# Designing a minibinder for the copper chaperone PCu(A)C

The target is the copper chaperone PCu(A)C from Methylocella tundrae.

Target sequence: MQVGHNNAVMASRAERSNTQSGEASSPNELPSSLRPIATAALAWLAGSAPAPLHADPQSLTVTHAWTESRMEVPADAPLYMTITNAGDSDDQLLRVHCPVANFTEKRTIDQGEGAPASREIKSIPIAAHGTVVLTANTFHVMLLKTTQKLESGTRFTCSAAFKNAGKIDIEVSVEPRSNS

Starting binder: EIKKLKSKEAALEWLDNNEDEDGILYGYAYEALENAKTAKQVEDHHEKLKEKDEELADAVYKILKEILAQQ

Modelled complex:
Amino acid sequence: MQVGHNNAVMASRAERSNTQSGEASSPNELPSSLRPIATAALAWLAGSAPAPLHADPQSLTVTHAWTESRMEVPADAPLYMTITNAGDSDDQLLRVHCPVANFTEKRTIDQGEGAPASREIKSIPIAAHGTVVLTANTFHVMLLKTTQKLESGTRFTCSAAFKNAGKIDIEVSVEPRSNS
Amino acid sequence: EIKKLKSKEAALEWLDNNEDEDGILYGYAYEALENAKTAKQVEDHHEKLKEKDEELADAVYKILKEILAQQ
């Protein structure tokens, strides 16, 4: 009879469907060193290393955000940045909103048969403890149909929406076109 | 279902709740609602969306045209 199984459902709720995350034990300071008081030493040893500042739950940062100057309007320009995820969970860049452009696209370069080809993608994955550097040859963002000039030496703000980290403001520097 | 959305905020909320399935298409719709400020921009965004999903494009277009008319 599945009724006694209902207790299993209760246990499952507390231990099954949610445990995959909860038990990871956002081990609070509750000295999960719990078991053996004297011997929680193992857990304690690991936990008492006092450089935990890097365990910040919102450890996703964006640096070196820049684009190339474009004096004509409308114009298309690449948007490059470095995204560092110091957290323990994977994340994804879902959208970039830049008021200076009509559209933005996230793209990658396919390495299939024949010549490499740029392809629009849904998101840019940012692995836990990883760094992704956007370049023309890898993941990158394109600003399309700008609505104002992008003059060298100026800056503008974009908003980047990440699946887990949420929205992060990005200051983008406009740099001279590196036309060598 | 998207055709029943009558306001910018309702449409944005719907797109946020469904983005994981259609991030590319819904990303364009999101940008149209946030970024299109002029009649030309509204037309440009409509053309881009229409090639991918006409129902979504028309729903977004209607919202944006109403916003423009209130300016």
């Amino acid at each position: 009879m599945q009724v006694g199984h209902n207790n299993a459902v209760m246990a499952s709720r507390a231990e099954r469907s949610n445990t995959q995350s909860g038990e990871a034990s956002s081990p609070n300071e509750l000295p999960s060193s719990l078991r053996p008081i004297a011997t929680a030493a193992l857990a304690w040893l690991a936990g008492s290393a006092p450089a935990p500042l890097h365990a910040d739950p919102q450890s996703l940062t964006v640096t070196h955000a820049w684009t190339e100057s474009r004096m004509e309007v409308p114009a298309d320009a690449p948007l490059y940045m470095t995204i560092t995820n110091a957290g323990d969970s994977d994340d994804q860049l879902l959208r970039v909103h830049c008021p200076v452009a009509n559209f933005t696209e996230k793209r990658t370069i396919d390495q299939g048969e024949g010549a490499p080809a740029s392809r629009e993608i849904k998101s840019i994955p940012i692995a836990a403890h990883g760094t992704v550097v956007l370049t023309a040859n890898t993941f990158h963002v394109m600003l399309l149909k700008t609505t104002q000039k992008l003059e060298s030496g100026t800056r503008f703000t974009c908003s980047a929406a990440f699946k887990n980290a949420g929205k992060i403001d990005i200051e983008v520097s406009v740099e001279p076109r590196s036309n060598s | 279902e998207i055709k029943k959305l009558k306001s910018k905020e309702a449409a944005l909320e719907w797109l946020d709740n469904n983005e994981d399935e259609d991030g590319i298409l819904y990303g364009y719709a999101y940008e149209a609602l946030e970024n299109a400020k002029t009649a030309k921009q509204v037309e440009d965004h409509h053309e881009k969306l229409k090639e991918k999903d006409e129902e979504l494009a028309d729903a977004v277009y209607k919202i944006l045209k109403e916003i423009l008319a209130q300016q």

Nothing here is measured: all structures and outcomes are computed predictions.

## Helix 3 and target K145

Problem: Binder D44 forms a salt bridge with target K145. Which is predicted to bind more strongly, the D44E mutant or the template (the best design so far)?

Solution: Neither; they look equivalent. The longer E44 trades the bridge for a hydrogen bond to target N102, and binder Y30 gains one to target K167. The template stays.

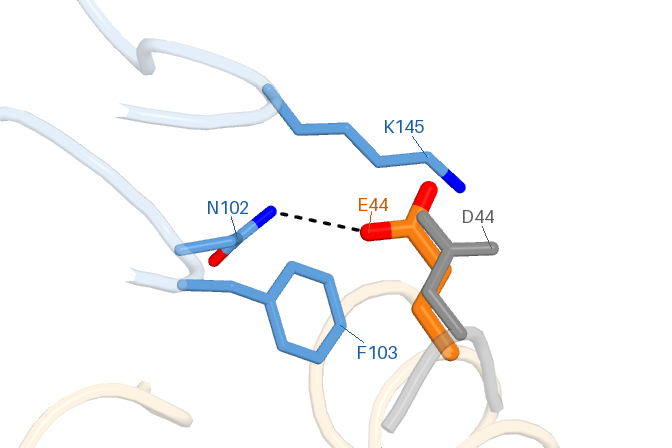
D44E near target N102, F103 and K145, with the old side chain gray, the new one orange and target residues blue. The close-ups each come from a single predicted structure, whose polar contacts are dashed; the text counts only contacts that most of the models share.

## Helix 2 and its neighbors

Problem: Binder G23, early in helix 2, only grazes target K122. In which direction is G23P predicted to push binding?

Solution: Sharply upward, and the mutant becomes the template. P23 packs against target L94 and K122, and binder Y30 now meets target H97, although hydrogen bonds to the target backbone at K122 and N102 are lost. Proline probably adds nonpolar contact while stiffening the start of the helix.

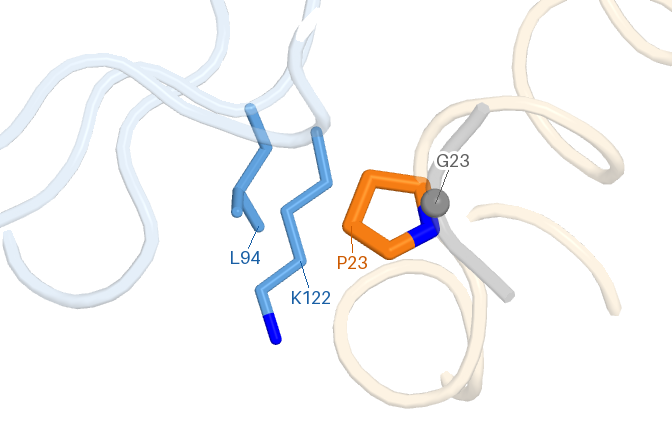
G23P beside target L94 and K122.

Problem: Binder Y30 rests against target R95 and H97. Is the Y30T mutant expected to hold on as well?

Solution: No, far less well. T30 reaches only R95, and binder D16 loses its salt bridge to that arginine. A small, branched side chain seems unable to cover the surface the ring spans.

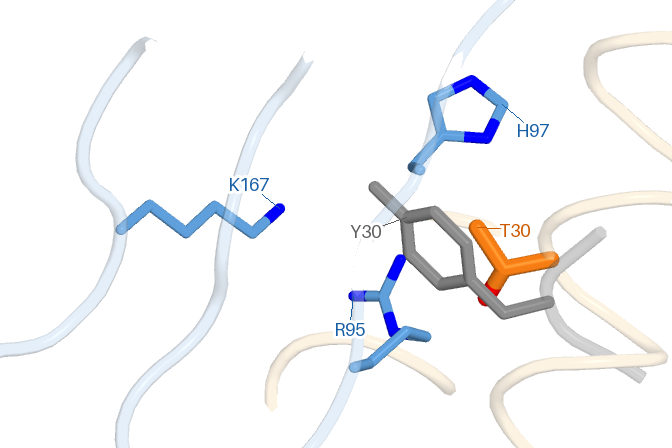
Y30T with target R95, H97 and K167.

Problem: Binder Y28 packs against target F103, E105 and E120, hydrogen bonding to the glutamates. What is the expected effect of Y28F?

Solution: Binding is expected to diminish greatly. F28 keeps only the F103 contact. The mutation removes just a hydroxyl, so that group's bonds to the glutamates likely anchor this region.

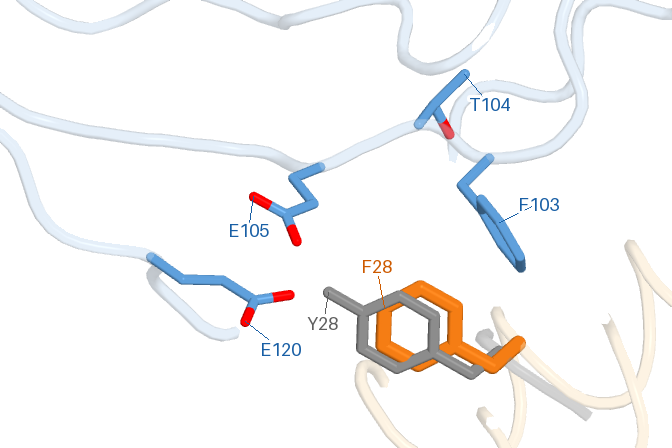
Y28F with target F103, E105 and E120.

Problem: Binder I24 nestles against target E120, I121 and K122, while binder H45 touches target F103 and hydrogen bonds to N102. Is predicted binding stronger or weaker with I24S/H45L?

Solution: Much weaker. The mutant cannot be placed reliably on the target. Serine offers little nonpolar surface and leucine's side chain cannot hydrogen bond, but either loss could be responsible.

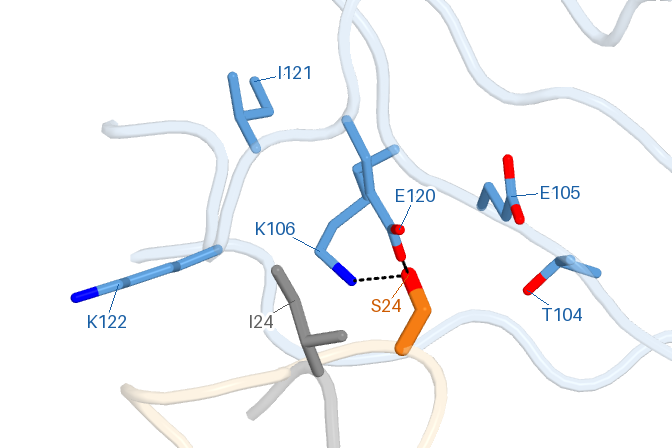
I24S near target E120, I121 and K122.

Problem: Binder D20 touches target L94 and forms a salt bridge with K163; binder P23 lies against target L94 and K122. What is D20F/P23D predicted to do to the interaction?

Solution: It loosens it severely, leaving the binding position uncertain. A charge beside L94 may be costly, as may a bulky ring at position 20; the pair cannot be judged separately.

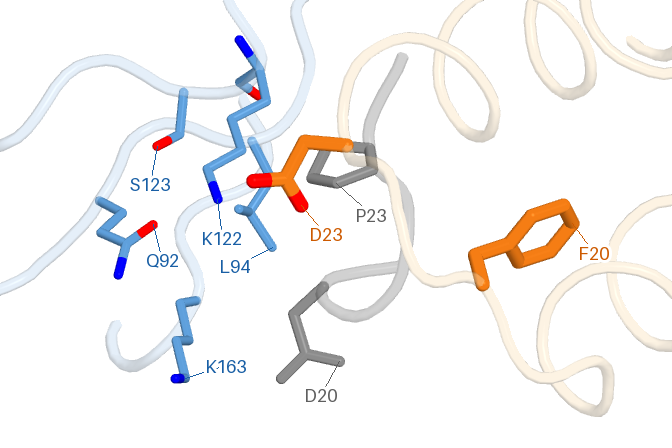
D20F/P23D laid onto the template's pose, near target L94, K122 and K163.

Problem: P23I puts another nonpolar residue where the binder's proline meets target L94 and K122. Does mutant or template rank higher for predicted binding?

Solution: The template, by far. I23 touches K122 but misses L94, and binder D20 and Y30 slip off target L94 and H97, respectively. Proline's compact shape and rigid backbone apparently matter more than hydrophobicity alone.

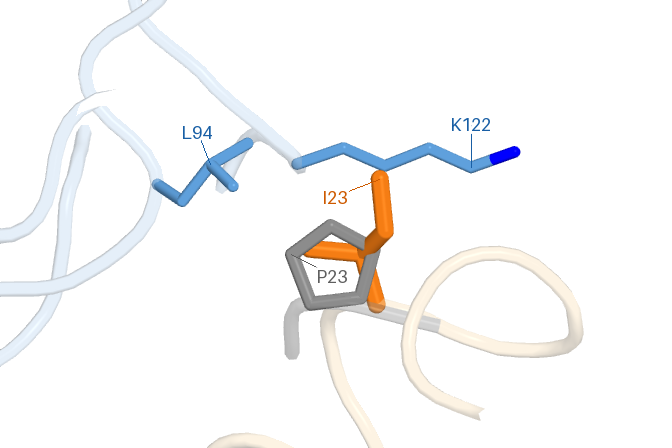
P23I beside target L94 and K122.

Problem: Binder Y28 hydrogen bonds to target E105 and E120. Binder E31 touches target F103 and hydrogen bonds to T104's backbone and side chain. Which way does Y28R/E31K move predicted binding?

Solution: Steeply downward, with no dependable placement on the target. Arginine might seem suited to the glutamates, but it lacks tyrosine's ring, and lysine cannot accept hydrogen bonds as E31 does. Their separate effects are unknown.

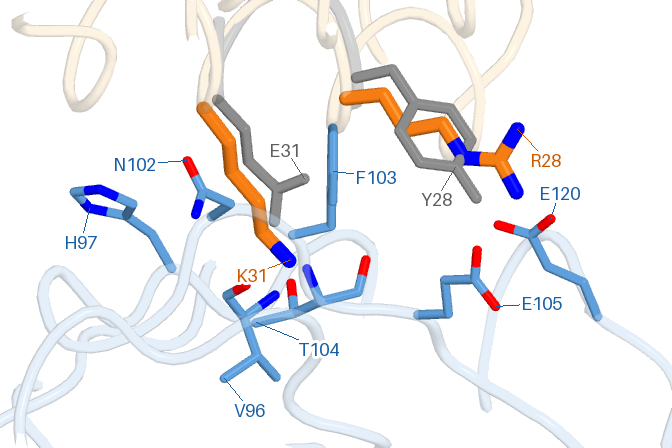
Y28R/E31K laid onto the template's pose, near target F103, T104, E105 and E120.

Problem: Binder E31 hydrogen bonds to target T104, and binder Q41 to target N102. Does E31S/Q41F keep the template's predicted grip?

Solution: No, it holds on far less well. S31 merely brushes target N102, F103 and T104, while F41 packs against N102 and T147. Binder K52 gains a salt bridge to target E120. The lost hydrogen bonds plausibly outweigh these gains, though neither mutation is tested alone.

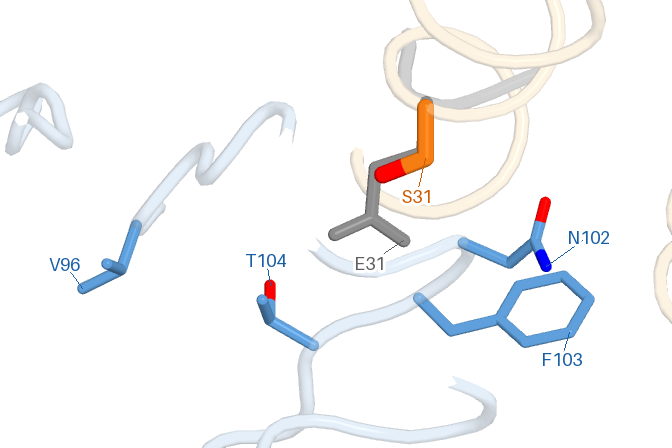
E31S near target N102, F103 and T104.

## Helix 1 and target R95

Problem: Binder E19 lies against target R95 and forms a salt bridge with it. What effect is expected from E19Y?

Solution: A large drop in binding is expected. Y19 packs against target L94 and R95 and hydrogen bonds to L94's backbone, yet the bridge is gone and binder Y30 leaves target H97. The bulky ring may disturb the neighboring fit.

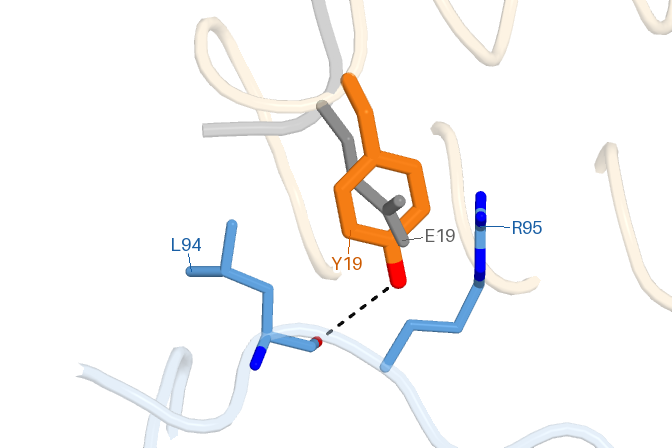
E19Y beside target L94 and R95.

## Helix 2 at target H97 and T104

Problem: Binder E31 touches target F103 and hydrogen bonds to T104, and binder E34 leans on target H97. Is E31D/E34M predicted to bind more strongly or more weakly?

Solution: More strongly, and it becomes the template. D31 retains only the hydrogen bond to T104's backbone, while M34 still packs against H97. Methionine may suit the histidine ring better, or the shorter acid may sit more comfortably; neither can be credited alone.

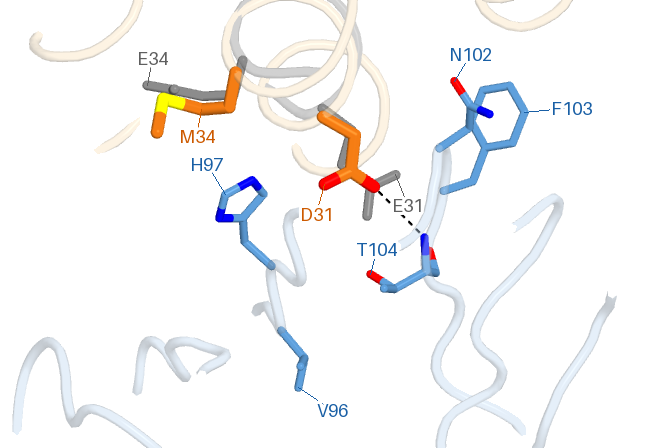
E31D/E34M with target H97, F103 and T104.

## Helices 1 and 4

Problem: Binder N17, in helix 1, has no lasting contact with the target. What does N17K do to the modelled interaction?

Solution: Nothing notable, so the template stays. K17 also makes no lasting contact, probably leaving its charge too distant to matter.

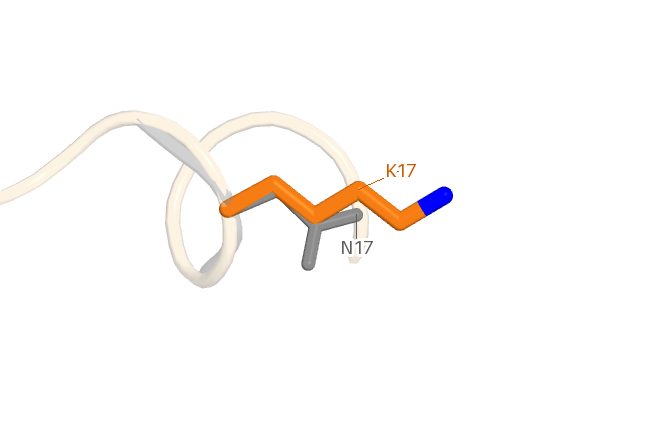
N17K, with no target residue close enough to draw.

Problem: Binder E54, in helix 4, has no regular partner on the target. How does E54P rank against the template in predicted binding?

Solution: They look equivalent, and the template is kept. P54 has no regular partner either. Proline can disrupt helices, but any such effect apparently spares the interface.

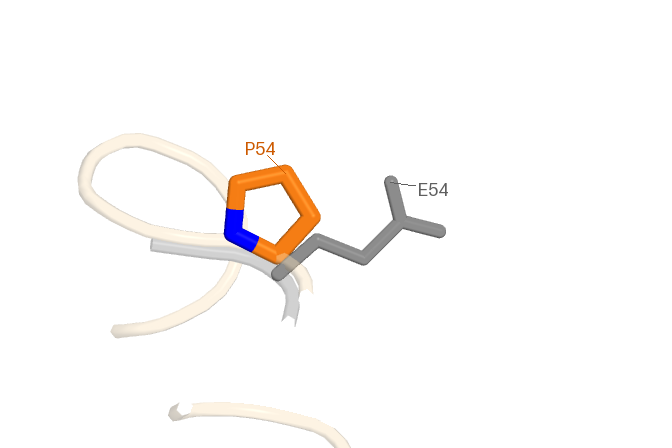
E54P, with no target residue close enough to draw.

## Helix 1 along target L94 and R95

Problem: In the current template, binder D20 packs only against target L94. In which direction does D20K push predicted binding?

Solution: Nowhere much, so D20 stays. K20 just skims target L94 and K163. Tolerance of a reversed charge suggests that the acid contributes little here.

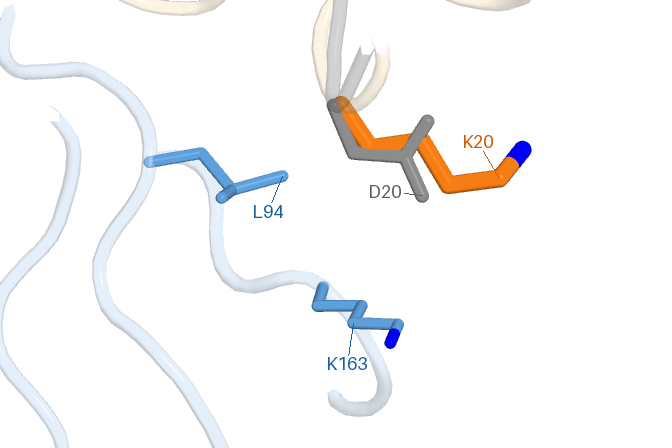
D20K near target L94 and K163.

Problem: Binder E19 now packs against target L94 and R95, keeping its salt bridge to R95. Is the E19D mutant expected to hold on as well?

Solution: Yes, about as well; the template is unchanged. D19 gives up the packing but keeps the bridge, which seems to suffice.

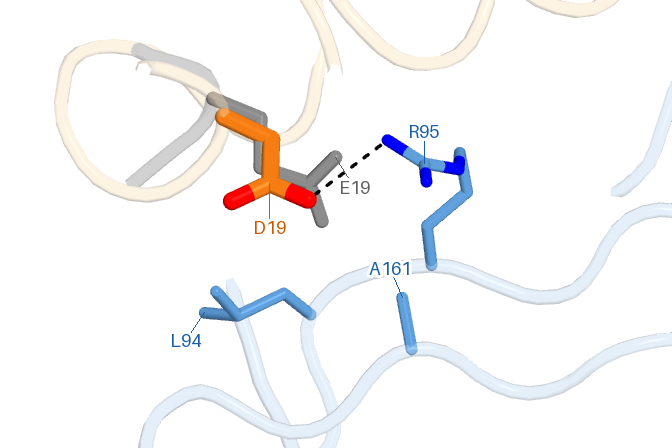
E19D with target L94, R95 and A161.

Problem: E19M removes the binder acid that pairs with target R95 and touches L94. What is its expected effect on binding?

Solution: Essentially none, and E19 stays. M19 packs against L94 and R95 without a salt bridge. The charge therefore looks dispensable, which points to bulk as the trouble with E19Y, although that mutant comes from an earlier template.

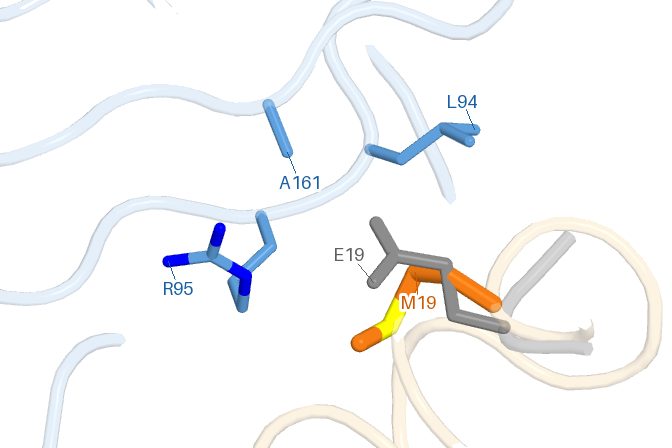
E19M with target L94, R95 and A161.

## What the target wants

The best design carries G23P/E31D/E34M. It has a confidently modelled interface and is predicted to bind far better than the starting binder.

Final binder: EIKKLKSKEAALEWLDNNEDEDPILYGYAYDALMNAKTAKQVEDHHEKLKEKDEELADAVYKILKEILAQQ

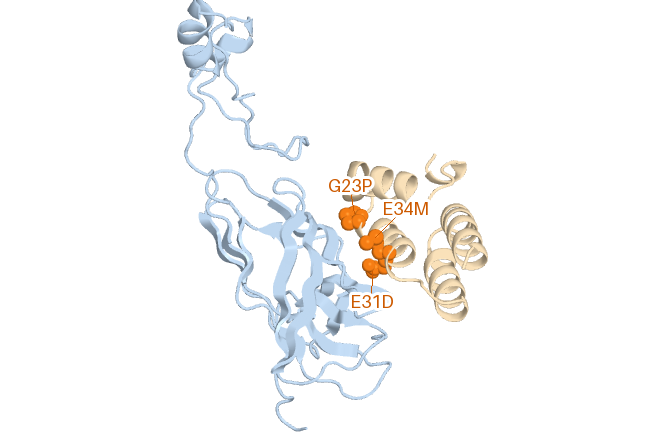
The final complex, with the target pale blue, the binder pale orange and the side chains that differ from the start as orange spheres.

The predictions favor an interface centered on the binder's helix 2: proline at 23 beside target K122, tyrosine at 28 with its hydroxyl reaching target E105 and E120, and a large ring at 30 across target R95 and H97.

Evidence from paired mutations is less certain. It favors an acid at binder position 31 for target T104's backbone, methionine at 34 against target H97, nonpolar I24 against target I121, and polar Q41 and H45 facing target N102.

The predictions allow more freedom elsewhere on the binder: glutamate, aspartate or methionine at 19, aspartate or lysine at 20, either acid at 44, and the changes tried at 17 and 54. They advise against replacing P23, removing Y28's hydroxyl, shrinking Y30 or placing a bulky ring at 19.